Editing an antibody Fv against a bacterial DUF134 protein

Our target is a bacterial DUF134 domain-containing protein: MTKLQQIPLFQDELEAMRLCDGEELTQDDAGKNMGVSRGTVQRLLAVGRKKMVRALTEGKALIIKNEQ

Our starting Fv, numbered sequentially along each chain, is: VH: EVQLVESGGGVVQPGRSLRLSCAASGFTFSSYNMHWVRQAPGKGLEWVAVIKYDGSKKYYADSVKGRFTISRDNSKSTLYLQMNNLRAEDTAVYYCARNGDYDDDSPGNIWGPIGYWGQGTLVTVSS VL: QSVLTQPPSVSAAPGQKVTISCSGSSSILGRYDVSWYQQLPGTAPKLLIYDNNKRPSGIPDRFSGSKSGTSATLGITGLQTGDEADYYCGTLDFSKLSKVFGGGTKLTVL

Every structure and effect on binding here comes from prediction, so treat each as a plausible guess that has not been measured.

We begin with VL Y32A, which is expected to reduce affinity sharply. In the starting design, our baseline, this CDR-L1 tyrosine hydrogen bonds to the target's Asp12 and rests against Thr40. Alanine has neither the ring nor the hydroxyl, and the complex no longer settles into a reliable pose.

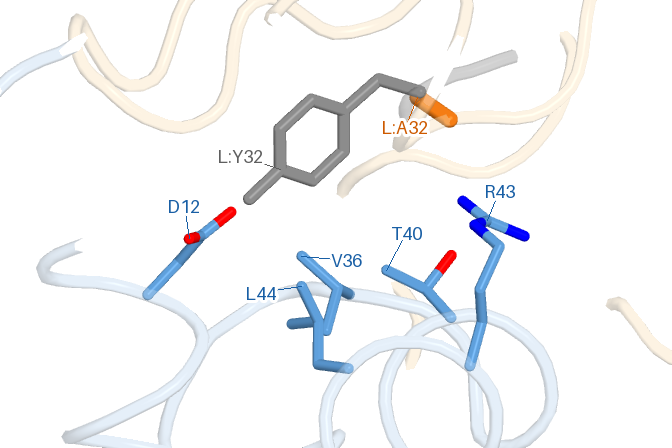
VL Y32A near target Asp12, Thr40 and Arg43, with the old side chain in gray, the new one in orange and the target in blue. Throughout, dashed lines are the polar contacts of just the one model drawn; only those that persist from model to model count as bonds in the text.

The next candidate, VL F94L, is also expected to reduce affinity greatly. Phe94, in CDR-L3, lies against the target's Asp12 and Met34. Leucine is still hydrophobic, yet no trustworthy binding mode emerges, which suggests that this site needs a broad, flat ring.

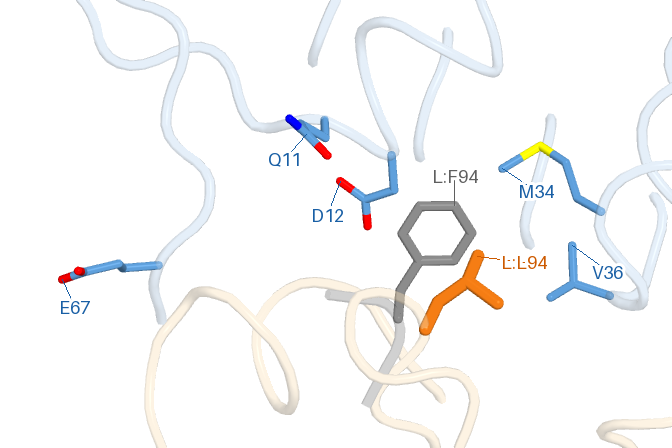
VL F94L beside target Gln11, Asp12 and Met34.

At the same position, VL F94W is expected to enhance affinity. Tryptophan touches the same two target residues, Asp12 and Met34, and its larger ring probably covers them more fully. Methionine's flexible, polarizable side chain is often a good partner for aromatics. Trp94 enters the baseline.

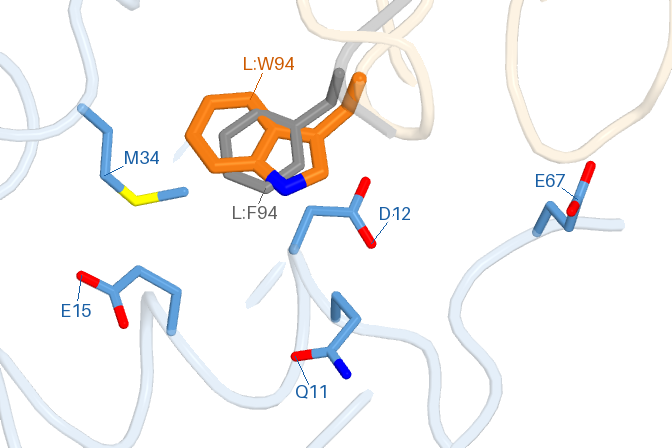
VL F94W beside target Asp12, Glu15 and Met34.

Now take a pair, VH N109Y + VL L92F, which is expected to enhance affinity further. In CDR-H3, Asn109 sits against the target's Gly35 and Val36 and hydrogen bonds to the Val36 backbone. Tyrosine gives up that bond but extends the packing to Ser37. In CDR-L3, Leu92 only grazes Val36, whereas phenylalanine leans on it. Elsewhere, VH Ile110 loses contact with Gly35, and VL Arg31 is no longer near the target's like-charged Lys51. Fuller coverage of this loop may explain the gain, though we cannot divide the credit. Both edits carry forward.

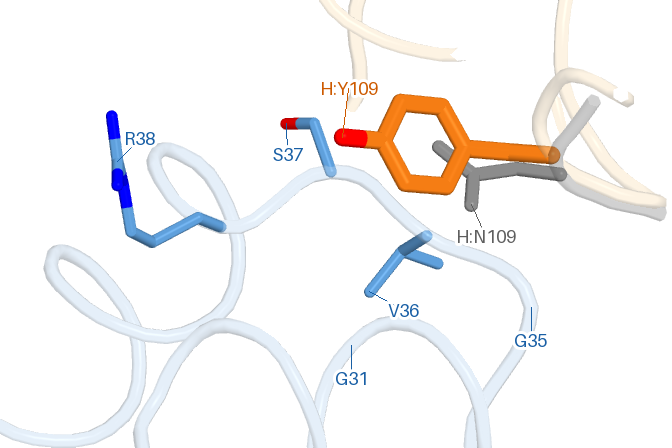
VH N109Y, one edit of the pair, along target Gly35, Val36 and Ser37.

With VH G112K, affinity is expected to fall. Glycine and lysine alike merely brush the target's Gly35, so the contacts don't explain it. Perhaps CDR-H3 needs glycine's backbone freedom here. We keep Gly112.

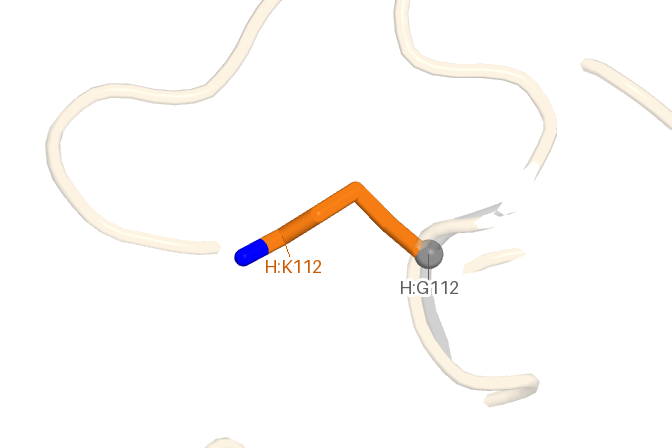
VH G112K, with no target residue close enough to be drawn.

VL D33G is expected to reduce affinity. Asp33, in CDR-L1, forms a salt bridge with the target's Arg43, while glycine makes no lasting contact. Losing that charge pair is the likely cost, and the baseline stands.

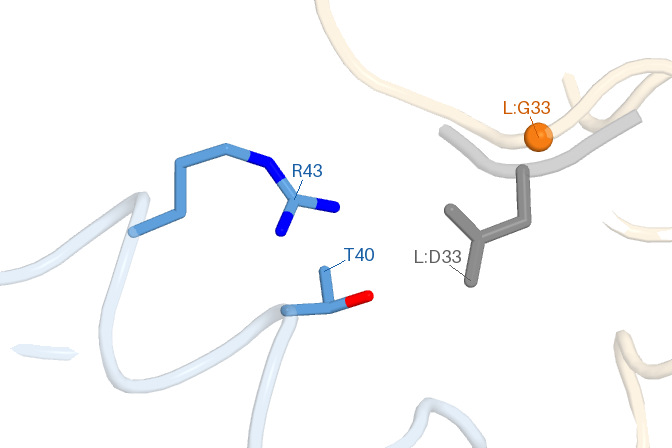
VL D33G near target Thr40 and Arg43.

For VL S95T, we expect essentially unchanged affinity. Ser95, in CDR-L3, touches the target's Glu67. Threonine keeps that contact and adds a hydrogen bond, while VL Arg31 picks up target Leu44. A new bond need not pay off, possibly because water serves these polar groups just as well. Serine stays.

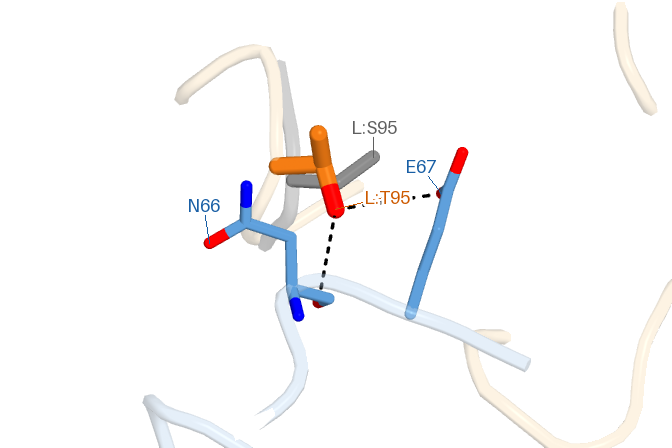
VL S95T beside target Asn66 and Glu67.

Returning to position 94, VL W94K is expected to reduce affinity. In the current baseline, tryptophan spans the target's Asp12, Glu15 and Met34. Lysine keeps Asp12 and forms a salt bridge with Glu67, which VL Arg31 now also leans on, but it abandons Glu15 and Met34. Even among acidic residues, a positive charge seems a poor exchange for the ring.

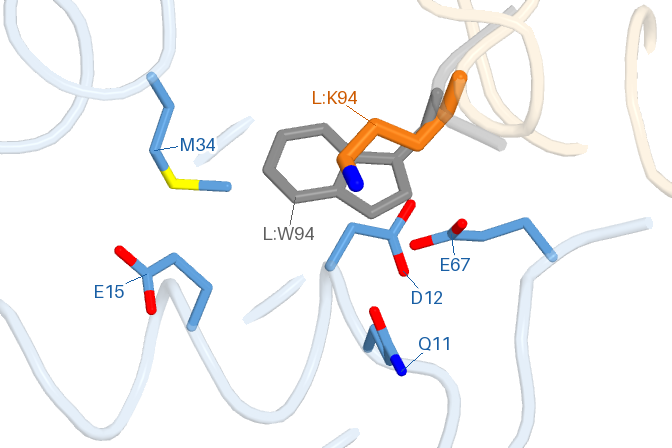
VL W94K among target Asp12, Glu15, Met34 and Glu67.

Lower affinity is also the expectation for VH Y109D. Tyrosine covers the target's Gly35, Val36 and Ser37. Aspartate holds the latter two and hydrogen bonds to the Ser37 backbone, but loses Gly35; VL Arg31 again gains Leu44. I read this as a loop that prefers a ring lying across it to a small charged group, which is costly to strip of water. Tyr109 remains.

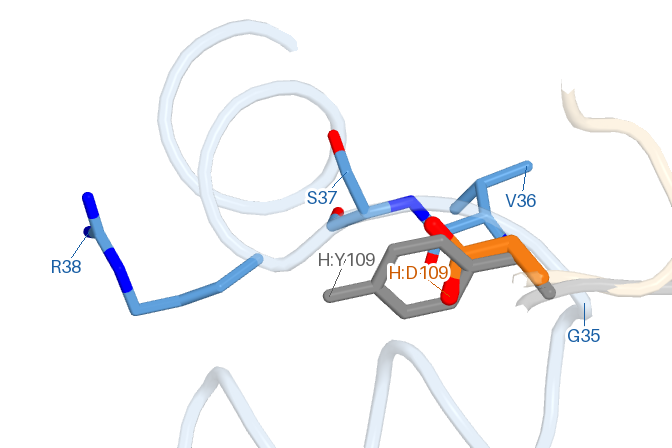
VH Y109D along target Gly35, Val36 and Ser37.

Next comes VL D33N, expected to reduce affinity. Asparagine has nearly the shape of aspartate and still reaches the target's Arg43, but the salt bridge becomes a neutral hydrogen bond. Together with the glycine candidate, this points to the negative charge itself as what matters.

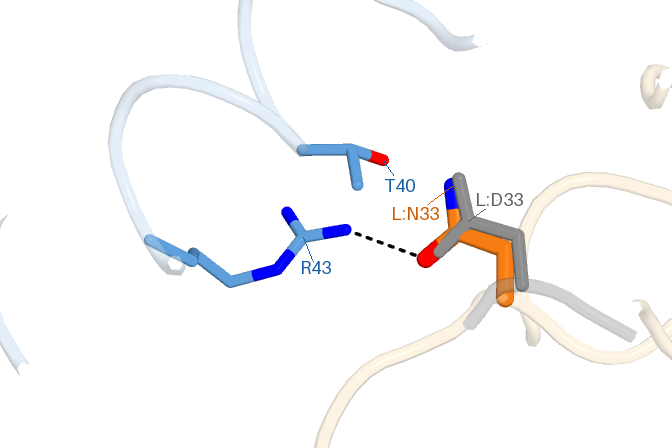
VL D33N near target Thr40 and Arg43.

Our candidate VL W94L is expected to reduce affinity relative to the baseline. Of tryptophan's three target partners, leucine retains only Asp12. VL Phe92 also slips off Val36, and although VH Tyr109 gains target Gly31, that apparently does not compensate. Leucine has now fallen short of both aromatics at this position, and we keep tryptophan.

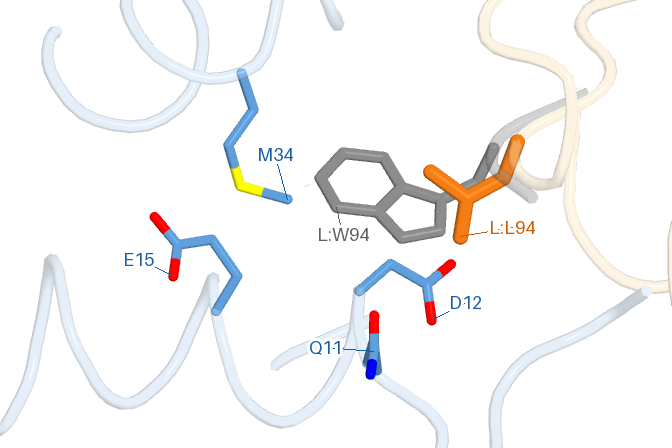
VL W94L beside target Asp12, Glu15 and Met34.

What about VL Y32F? We expect it to reduce affinity. Phenylalanine preserves the contact with target Thr40 and rests on Asp12, but has no hydroxyl to hydrogen bond with it. The neighboring VL Arg31 gains packing against Asp12, Glu13 and Leu44, without making up the difference. Recalling the more severe alanine result, we can infer that ring and hydroxyl both contribute.

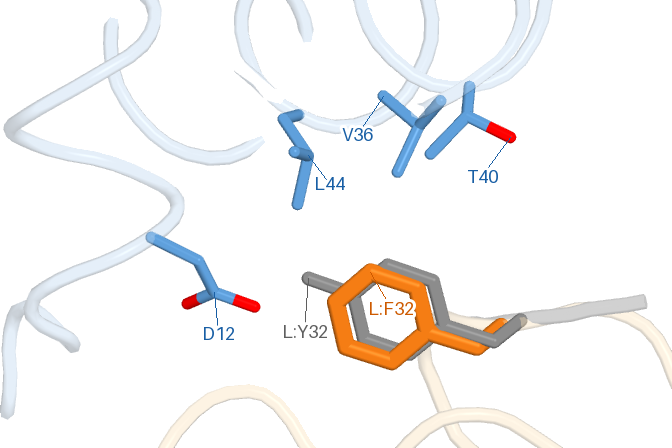
VL Y32F near target Asp12, Val36 and Thr40.

The pair VL S26E + S95G is expected to leave affinity about where it is. Ser26, in CDR-L1, scarcely reaches the target's Gln68, and glutamate finds no steady partner. Glycine at 95 gives up most of the contact with Glu67. Unless the two effects cancel, these contacts with the target's tail count for little. Neither edit is kept.

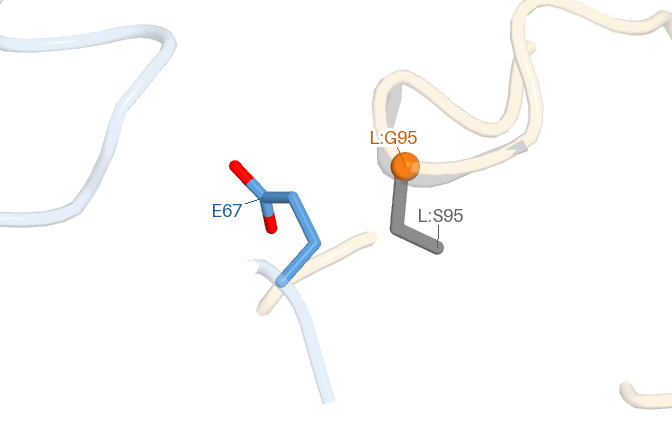
VL S95G, one edit of the pair, beside target Glu67.

With VL R31I, we expect affinity to be greatly enhanced. In the baseline, this CDR-L1 arginine lies against the target's Phe10 and forms a salt bridge with Asp12. Isoleucine trades those for packing on Arg43 and Leu44, and its backbone hydrogen bonds to Arg43. Other contacts appear too: VL Ser27 meets Phe10, VH Ile110 regains Gly35, and VH Trp111 reaches Val36. A compact hydrophobic side chain plausibly suits leucine and the aliphatic stem of arginine, and may let the whole Fv seat more closely. Ile31 joins the baseline.

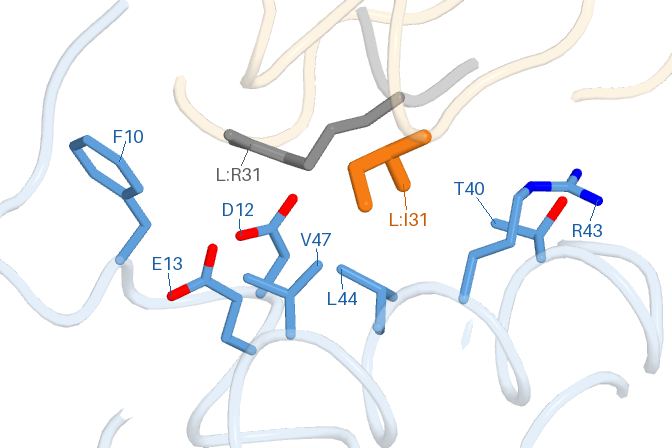
VL R31I among target Phe10, Asp12, Arg43 and Leu44.

From there, VL I31Y is expected to reduce affinity. Tyrosine keeps the backbone hydrogen bond and the packing on target Arg43 and Leu44, then adds contacts with Val47 and Glu13, including a hydrogen bond to the latter. These gains don't account for the outcome. The larger, more polar side chain may simply fit less comfortably, and isoleucine stays.

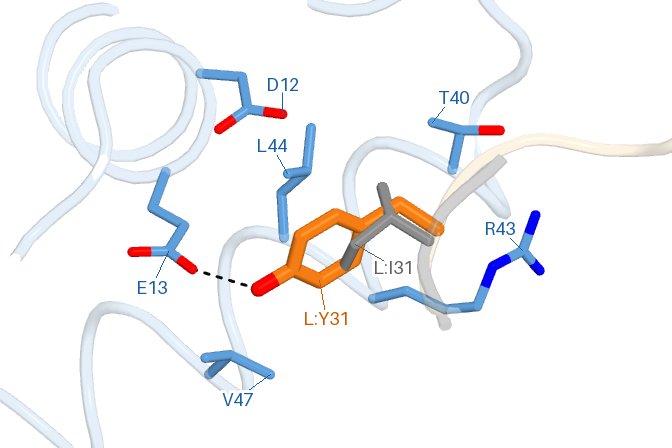
VL I31Y among target Glu13, Arg43, Leu44 and Val47.

The best design overall therefore carries VH N109Y + VL R31I + VL L92F + VL F94W. It has a confidently modelled interface and is expected to have much higher affinity than the start.

Its sequence is: VH: EVQLVESGGGVVQPGRSLRLSCAASGFTFSSYNMHWVRQAPGKGLEWVAVIKYDGSKKYYADSVKGRFTISRDNSKSTLYLQMNNLRAEDTAVYYCARNGDYDDDSPGYIWGPIGYWGQGTLVTVSS VL: QSVLTQPPSVSAAPGQKVTISCSGSSSILGIYDVSWYQQLPGTAPKLLIYDNNKRPSGIPDRFSGSKSGTSATLGITGLQTGDEADYYCGTFDWSKLSKVFGGGTKLTVL

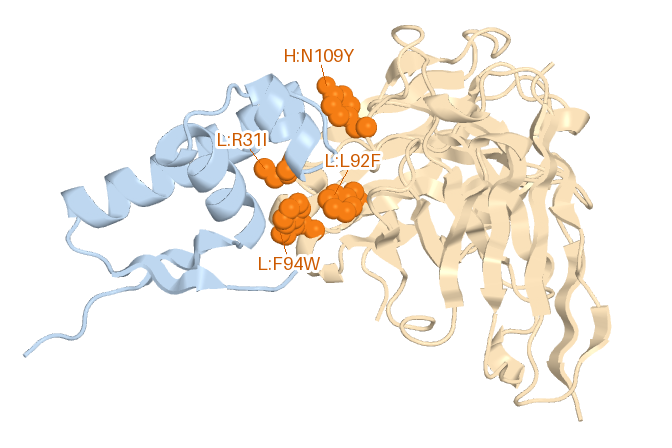
The final complex, with the target in pale blue, the binder in pale orange and the side chains that differ from the start as orange spheres.

So what does this target want from a binder? On its helix bearing Arg43 and Leu44, the predictions favor a compact hydrophobic residue at VL 31 and a negative charge at VL 33. Between them, VL 32 needs tyrosine, with its ring on Val36 and Thr40 and its hydroxyl bonded to Asp12. At VL 94 they favor a large aromatic, tryptophan best among those tried, covering Gln11, Asp12, Glu15 and Met34.

Over the target loop from Gly35 to Ser37, they favor tyrosine at VH 109 with phenylalanine at VL 92, although the phenylalanine is never tested alone. VH Trp111 and VH Lys57 hydrogen bond to the target backbone at Gly35 and Asn33, respectively, in both the starting and final designs, but neither is varied. VL 26 and 95 appear tolerant.

The predictions argue against replacing the rings at VL 32, VL 94 and VH 109 with aliphatic or charged residues like those tried, removing the hydroxyl at VL 32, neutralizing VL 33, or putting lysine at VH 112. At VL 31, avoid arginine and tyrosine. On this surface, an extra salt bridge or hydrogen bond is not expected to make up for giving up a well-fitting side chain.